# A nanobody against a NIPSNAP domain

The nanobody covers a mixed surface on a NIPSNAP domain-containing protein from Actinomycetes: helices bearing a tryptophan and several charged side chains, a short acidic stretch, and neighbouring strands. All structures and binding effects described here come from computational prediction, and none has been measured.

Target sequence: MPATTQVRTYTVREGLLDEWVRRWQEEIVPLRLKFGFCLGGAWIDRERHHFIWEISFEGPETFAERNRHYWDSPEREAMALNPEDYLLSTDVREVTRVY

Starting nanobody: QVQLVESGGGLVQAGGSLRLSCAASGFRVRKYTIAWFRRAPGKEREFVAYIGGSGGITEYTDSVKGRFTISRDHAKNTVSLQMNSLRPEDTAVYYCAKKLSIDDPDYEYWGQGTRVTVSA

Computed backbone of the complex, before any changes:
Amino acid sequence: MPATTQVRTYTVREGLLDEWVRRWQEEIVPLRLKFGFCLGGAWIDRERHHFIWEISFEGPETFAERNRHYWDSPEREAMALNPEDYLLSTDVREVTRVY
Amino acid sequence: QVQLVESGGGLVQAGGSLRLSCAASGFRVRKYTIAWFRRAPGKEREFVAYIGGSGGITEYTDSVKGRFTISRDHAKNTVSLQMNSLRPEDTAVYYCAKKLSIDDPDYEYWGQGTRVTVSA
């Protein structure tokens, strides 16, 4: 299957951006990698309280199927980080790499 | 496996009360936004209320504010909708629903629904 890449832009609740970045790095990144996702760049726009990151997957199953396995996993259920406590909104775009 | 099962519907006179329950399995209600939707006869499904986040942040559609209260019970792993001051226009099949994750714009998991009929 061709790789599917998403760019995710999160609006983070006021005052929580730095804590979100730390917990994303500590908790989300390792588990996403364990599930075979590839992570691209990750950025902040501090003025707008945005966190932006790239995530992709290429494998025998689709991105959507692997993402369901990730979210339904015992490991994700055990994770203390709940994104709903940090994020006001999310924007998820499927993108095609040109560089 | 994620499952949602609604209960508590029935027939009630206008001005009365009902309490709906959504029993969840396969996930902990504490960690996810759980919403109630309803579908009146001949109409599209509409949002009613949600509860989400560790602190239990709630939102209601305008027509039910002050009359309906959404809550959750972490020990029983249920989400409830207390419906007071019911009106005939509240007659609908009520569904609970869950997104896969905060990144999903749509609700992917739905219960079978519970019917609420409010008579004049």

Numbering runs sequentially along each chain and follows no antibody scheme. At the start, CDR1 reaches target E77 and E84, while CDR2 hydrogen-bonds to target E84 and D85. CDR3 lies across target R68 and W71 and extends to the strands at R8, Y10 and T90. Every replacement is in the binder, and each round is built on the running best and compared with it.

## CDR2 and the acidic stretch

Round 1 makes G52R and G53D, and predicted binding is stronger. Where glycine only grazed target E84, R52 forms a salt bridge with it and hydrogen-bonds to the target backbone at E84 and L87. D53 keeps the backbone bond to E84 and pairs with target R13. These gains plausibly outweigh the like charges now nearby, target R13 for R52 and target D85 for D53. Both replacements carry forward.

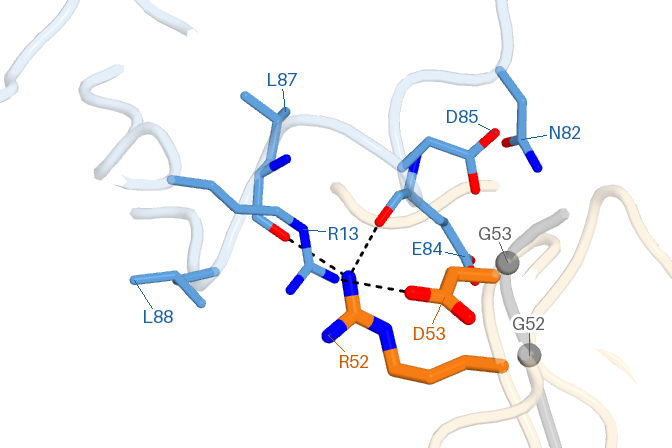
G52R and G53D near target R13, E84, D85 and L87, with old side chains gray, new ones orange and target residues blue. In every panel, a dashed line is a polar contact in that particular model; the discussion ignores those that don't recur across predictions.

Round 2 combines T33Y, D53R and L100D, with a strongly negative predicted effect. No reliable bound arrangement emerges, so we can reason only from the old contacts. T33 hydrogen-bonded to target E84, D53 paired with target R13, and L100 rested against target R68 and W71. Crowding, charge reversal or lost hydrophobic contact could each contribute.

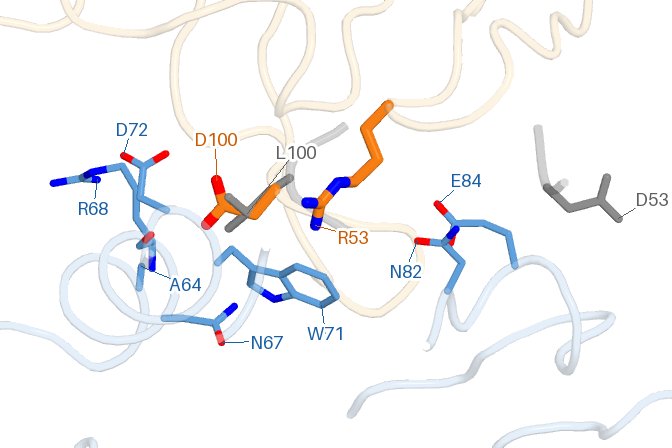
L100D and D53R with target R68, W71, N82 and E84.

## CDR1 and CDR3 around the target's tryptophan

In round 3, R30Y, Y32V and I102W are predicted to destabilize the complex greatly. Again the binder cannot be placed with confidence. Valine may fall short of target W71, which Y32 touched, and tryptophan may be too bulky for the space I102 filled among target E84, L87 and T90.

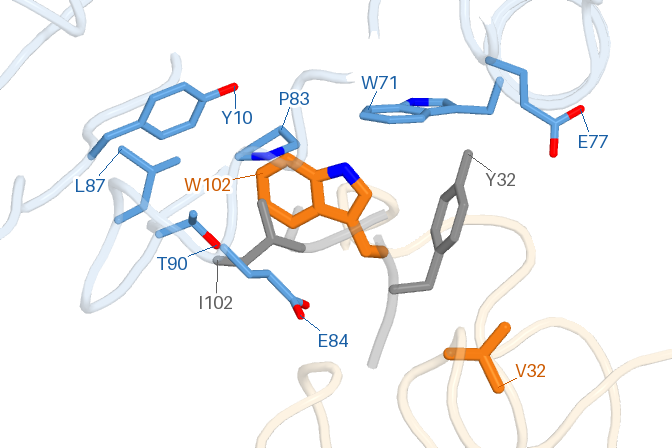
I102W and Y32V with target W71, E84, L87 and T90.

Round 4 tries Y32H and D106E, and predicted binding is weaker. Histidine gives up the tyrosine's contact with target W71 for a hydrogen bond to target E77, while binder R52 loses its salt bridge. Position 106 makes no lasting contact in either form, so suspicion falls mainly on position 32.

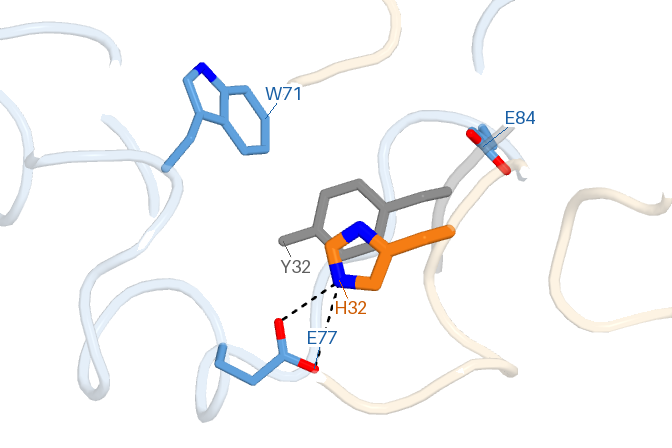
Y32H beside target W71, E77 and E84.

Round 5 pairs R28T with S101G, and the predicted effect is negative. Threonine keeps the backbone bond to target E77 and swaps arginine's packing for a side-chain hydrogen bond, while glycine largely lets go of target W71. The cost may lie elsewhere, as backbone bonds disappear between binder D53 and target E84 and between binder I102 and target T90. The round 1 design remains the running best.

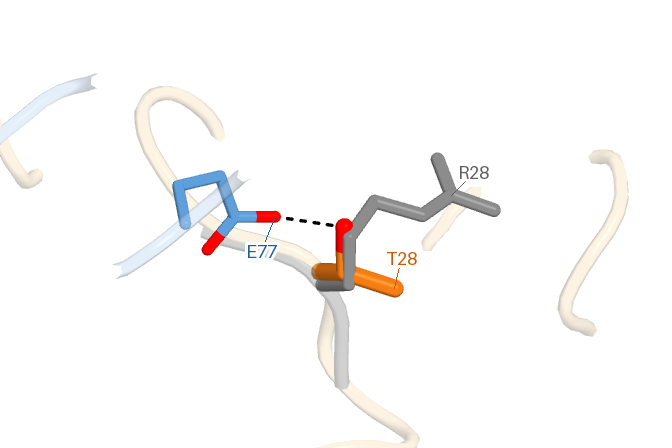
R28T beside target E77.

Round 6 brings G55R, I102V and E108S, which together are predicted to stabilize the complex. Valine retains isoleucine's contacts with target E84, L87 and T90, backbone bond included, and adds P83. The other changes look unhelpful: R55 sits near the like-charged target R13, S108 gives up a salt bridge to target R68, and binder R52 and D53 lose theirs too. A better fit for valine is possible, but the contacts do not fully explain the gain. This becomes the running best.

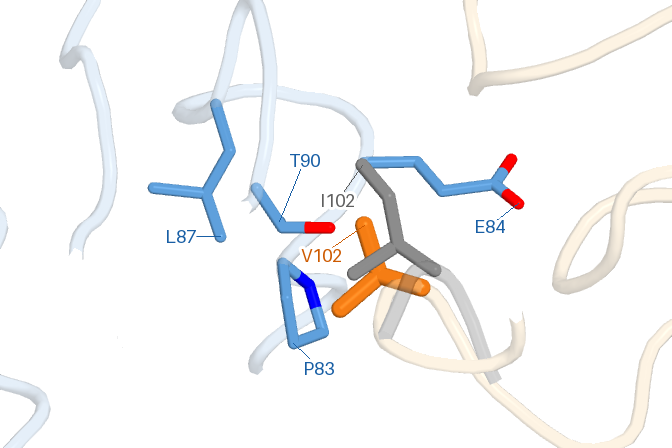
I102V among target P83, E84, L87 and T90.

## The base of CDR3 and the target helix

With S108D and Y109F in round 7, predicted binding is much weaker. Phenylalanine still leans on target R68 but lacks the hydroxyl that bonded to target D72. D108 only brushes R68, and binder V102 loses its packing against target T90. The missing hydroxyl is a reasonable suspect, although it is not tested alone.

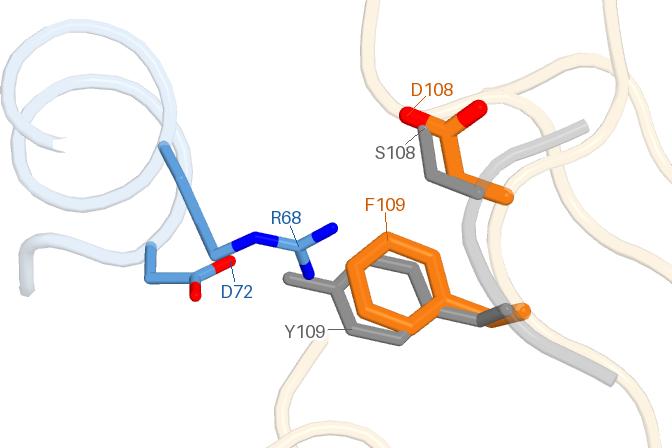
Y109F and S108D beside target R68 and D72.

Round 8 makes R28E, R52F and Y109R, and the predicted effect is strongly negative. The modelled complex is too uncertain to show new contacts. The replacements put an acid near target E77, set a nonpolar ring where arginine lay against target E84, and bring positive charge toward target R68, any of which could be unfavorable.

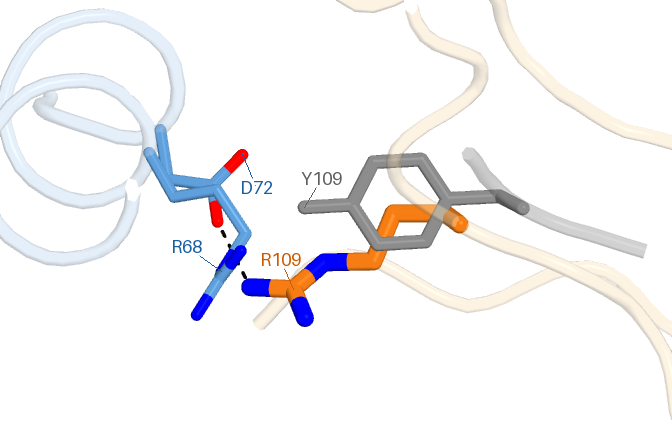
Y109R with target R68 and D72.

## From the target's strands to its helical face

Round 9 introduces L100M and D103L, which are predicted to destabilize the complex severely. Methionine touches target R68 and W71 as leucine did. L103 stays against the strands but cannot reproduce aspartate's salt bridge to target R8 or hydrogen bond to target Y10, and binder V102 loses its hold on target T90. Restored salt bridges in CDR2 apparently do not compensate.

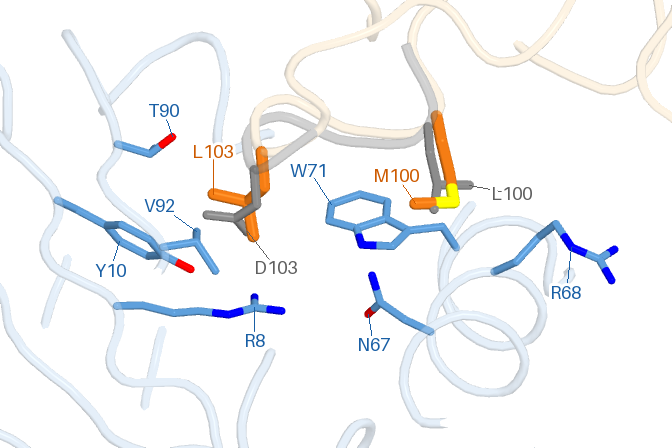
D103L and L100M with target R8, Y10, R68, W71 and T90.

In round 10, Y32R and R55I leave predicted binding far weaker. The new arginine trades ring packing on target W71 for a bond to its backbone and a salt bridge to target E77. I55 removes a positive charge near target R13, but binder R52 now approaches that residue, and V102 loses packing against target T90. Added polar contacts seem a poor substitute for the tyrosine ring.

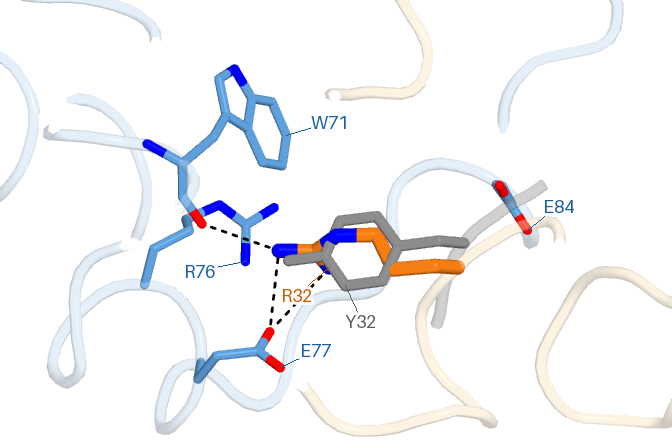
Y32R near target W71, R76, E77 and E84.

Round 11 tests Y32I and D103Y, with a large negative predicted effect. Isoleucine loses target W71 and scarcely reaches target E84. Y103 spreads over target Y10, W71, L87 and T90 but forfeits the salt bridge to R8. It may also displace binder V102, which loses its contacts with L87 and T90, including the backbone bond.

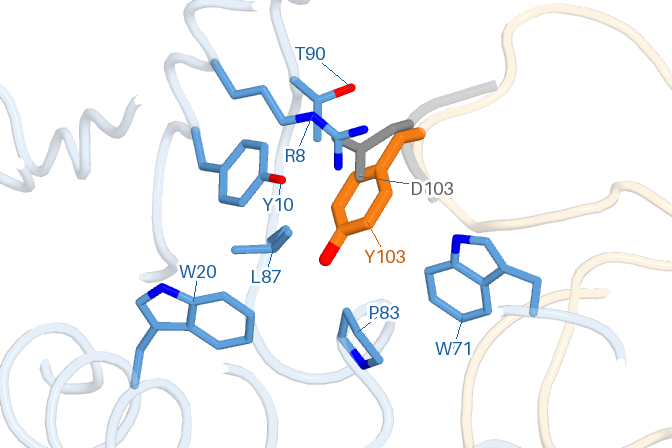
D103Y among target R8, Y10, W71, L87 and T90.

Round 12 applies R28T and S101G again, now to the round 6 design, and predicted binding is stronger. Here R28 was hardly engaging target E77, so threonine's backbone and side-chain bonds to it are both gains. As G101 withdraws from target W71, binder V102 takes up contact there, losing its packing on target T90 but keeping the backbone bond. Binder D103 leaves target Y10 for a salt bridge to target R32 and a hydrogen bond to target N67.

Glycine may let CDR3 settle differently beside valine than beside isoleucine, which would help explain the contrast with round 5. Both replacements join the running best.

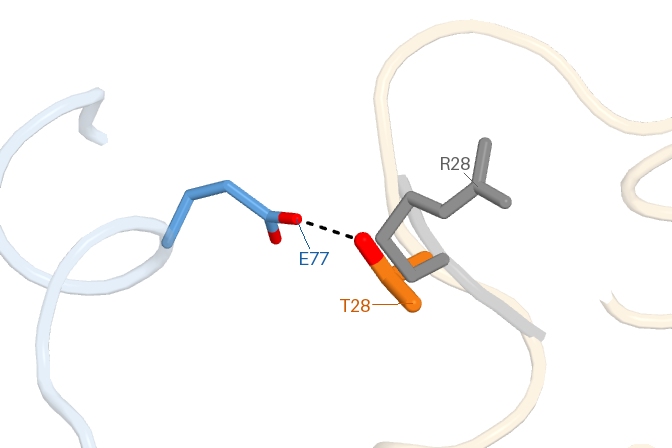
R28T next to target E77.

## The rim and centre of the interface

Round 13 makes F27I and S108G, and the complex is predicted to be much less stable. Before and after, position 27 only skims target E77 and position 108 only skims target R68. Binder D53 loses its backbone bond to target E84, but other polar contacts appear, so the interface offers no clear explanation. Altered support for the loops is one possibility.

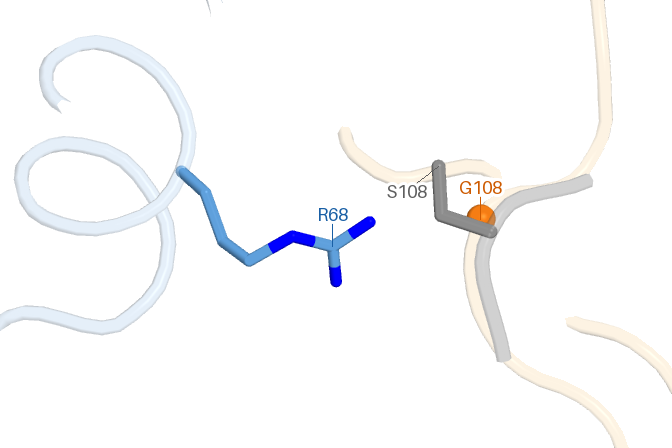
S108G beside target R68.

For Y32D and R52F in round 14, the predicted effect is sharply negative. There is no dependable model of the bound state. Aspartate removes the ring that met target W71 and adds negative charge near target E77, while phenylalanine cannot supply arginine's hydrogen bonds to the target backbone at E84 and L87.

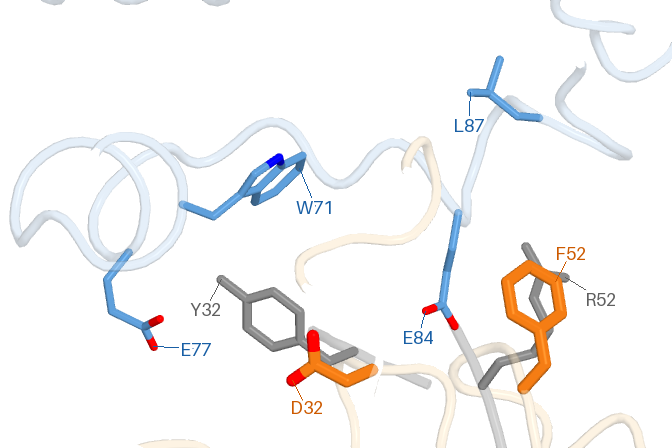
R52F and Y32D with target W71, E77, E84 and L87.

Round 15 combines L100V and G101A, and predicted binding is far weaker. Valine still meets target R68 and W71, and alanine adds packing on W71. However, binder V102 loses target L87 and its backbone bond to T90, while D103 returns to target Y10 and packs less against R8. Small changes in shape appear enough to shift the loop.

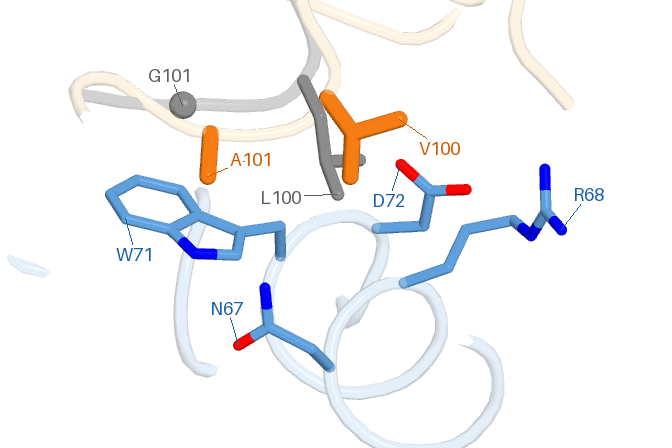
L100V and G101A near target N67, R68, W71 and D72.

In round 16, R52G and S108N are predicted to destabilize the complex greatly. The binder's placement is uncertain. S108 had little contact to lose, whereas glycine removes the side chain that bonded to the backbone of target E84 and L87, making position 52 the likelier cause. Neither replacement is kept.

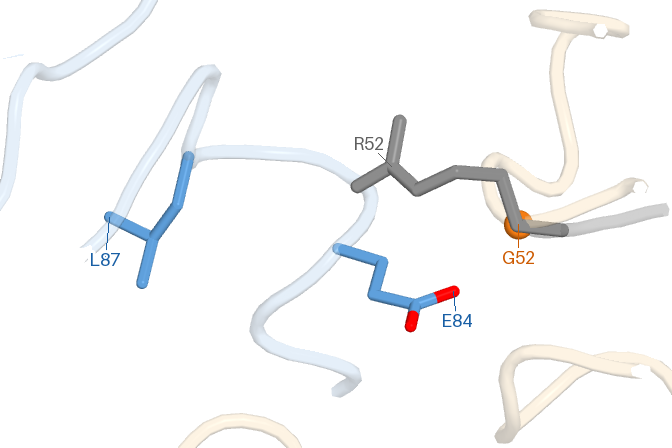
R52G with target E84 and L87.

## What this surface asks of a binder

The best design overall comes from round 12. It carries R28T, G52R, G53D, G55R, S101G, I102V and E108S. Its interface is confidently modelled, and its predicted binding is much stronger than that of the starting nanobody.

Final nanobody: QVQLVESGGGLVQAGGSLRLSCAASGFTVRKYTIAWFRRAPGKEREFVAYIRDSRGITEYTDSVKGRFTISRDHAKNTVSLQMNSLRPEDTAVYYCAKKLGVDDPDYSYWGQGTRVTVSA

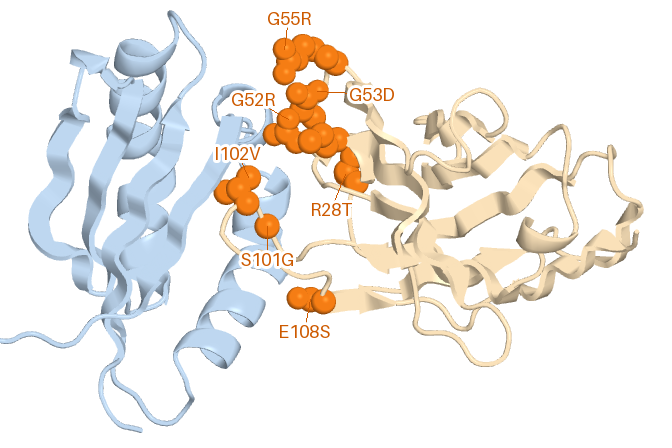
The whole final complex, with the target pale blue, the binder pale orange and side chains that differ from the start as orange spheres.

Because the replacements come in groups, preferences at single positions are inferences. In CDR3, the predictions favor leucine at 100 against target R68 and W71, followed by glycine and a compact valine. Position 102 should keep its backbone bond to target T90, since every round seen to break it has weaker predicted binding. Aspartate at 103 suits target R8 and R32, and tyrosine at 109 offers a hydroxyl to target D72.

In CDR1 and CDR2, the predictions favor tyrosine at 32 against target W71 and arginine at 52 reaching the target backbone at E84 and L87. Small polar residues at 28, 33, 53 and 54 supply hydrogen bonds to target E77, E84 and D85. The predictions argue against a bulky ring at 102, a hydrophobic or aromatic residue at 103, and giving up binder Y32, R52 or Y109, even when a new salt bridge is on offer.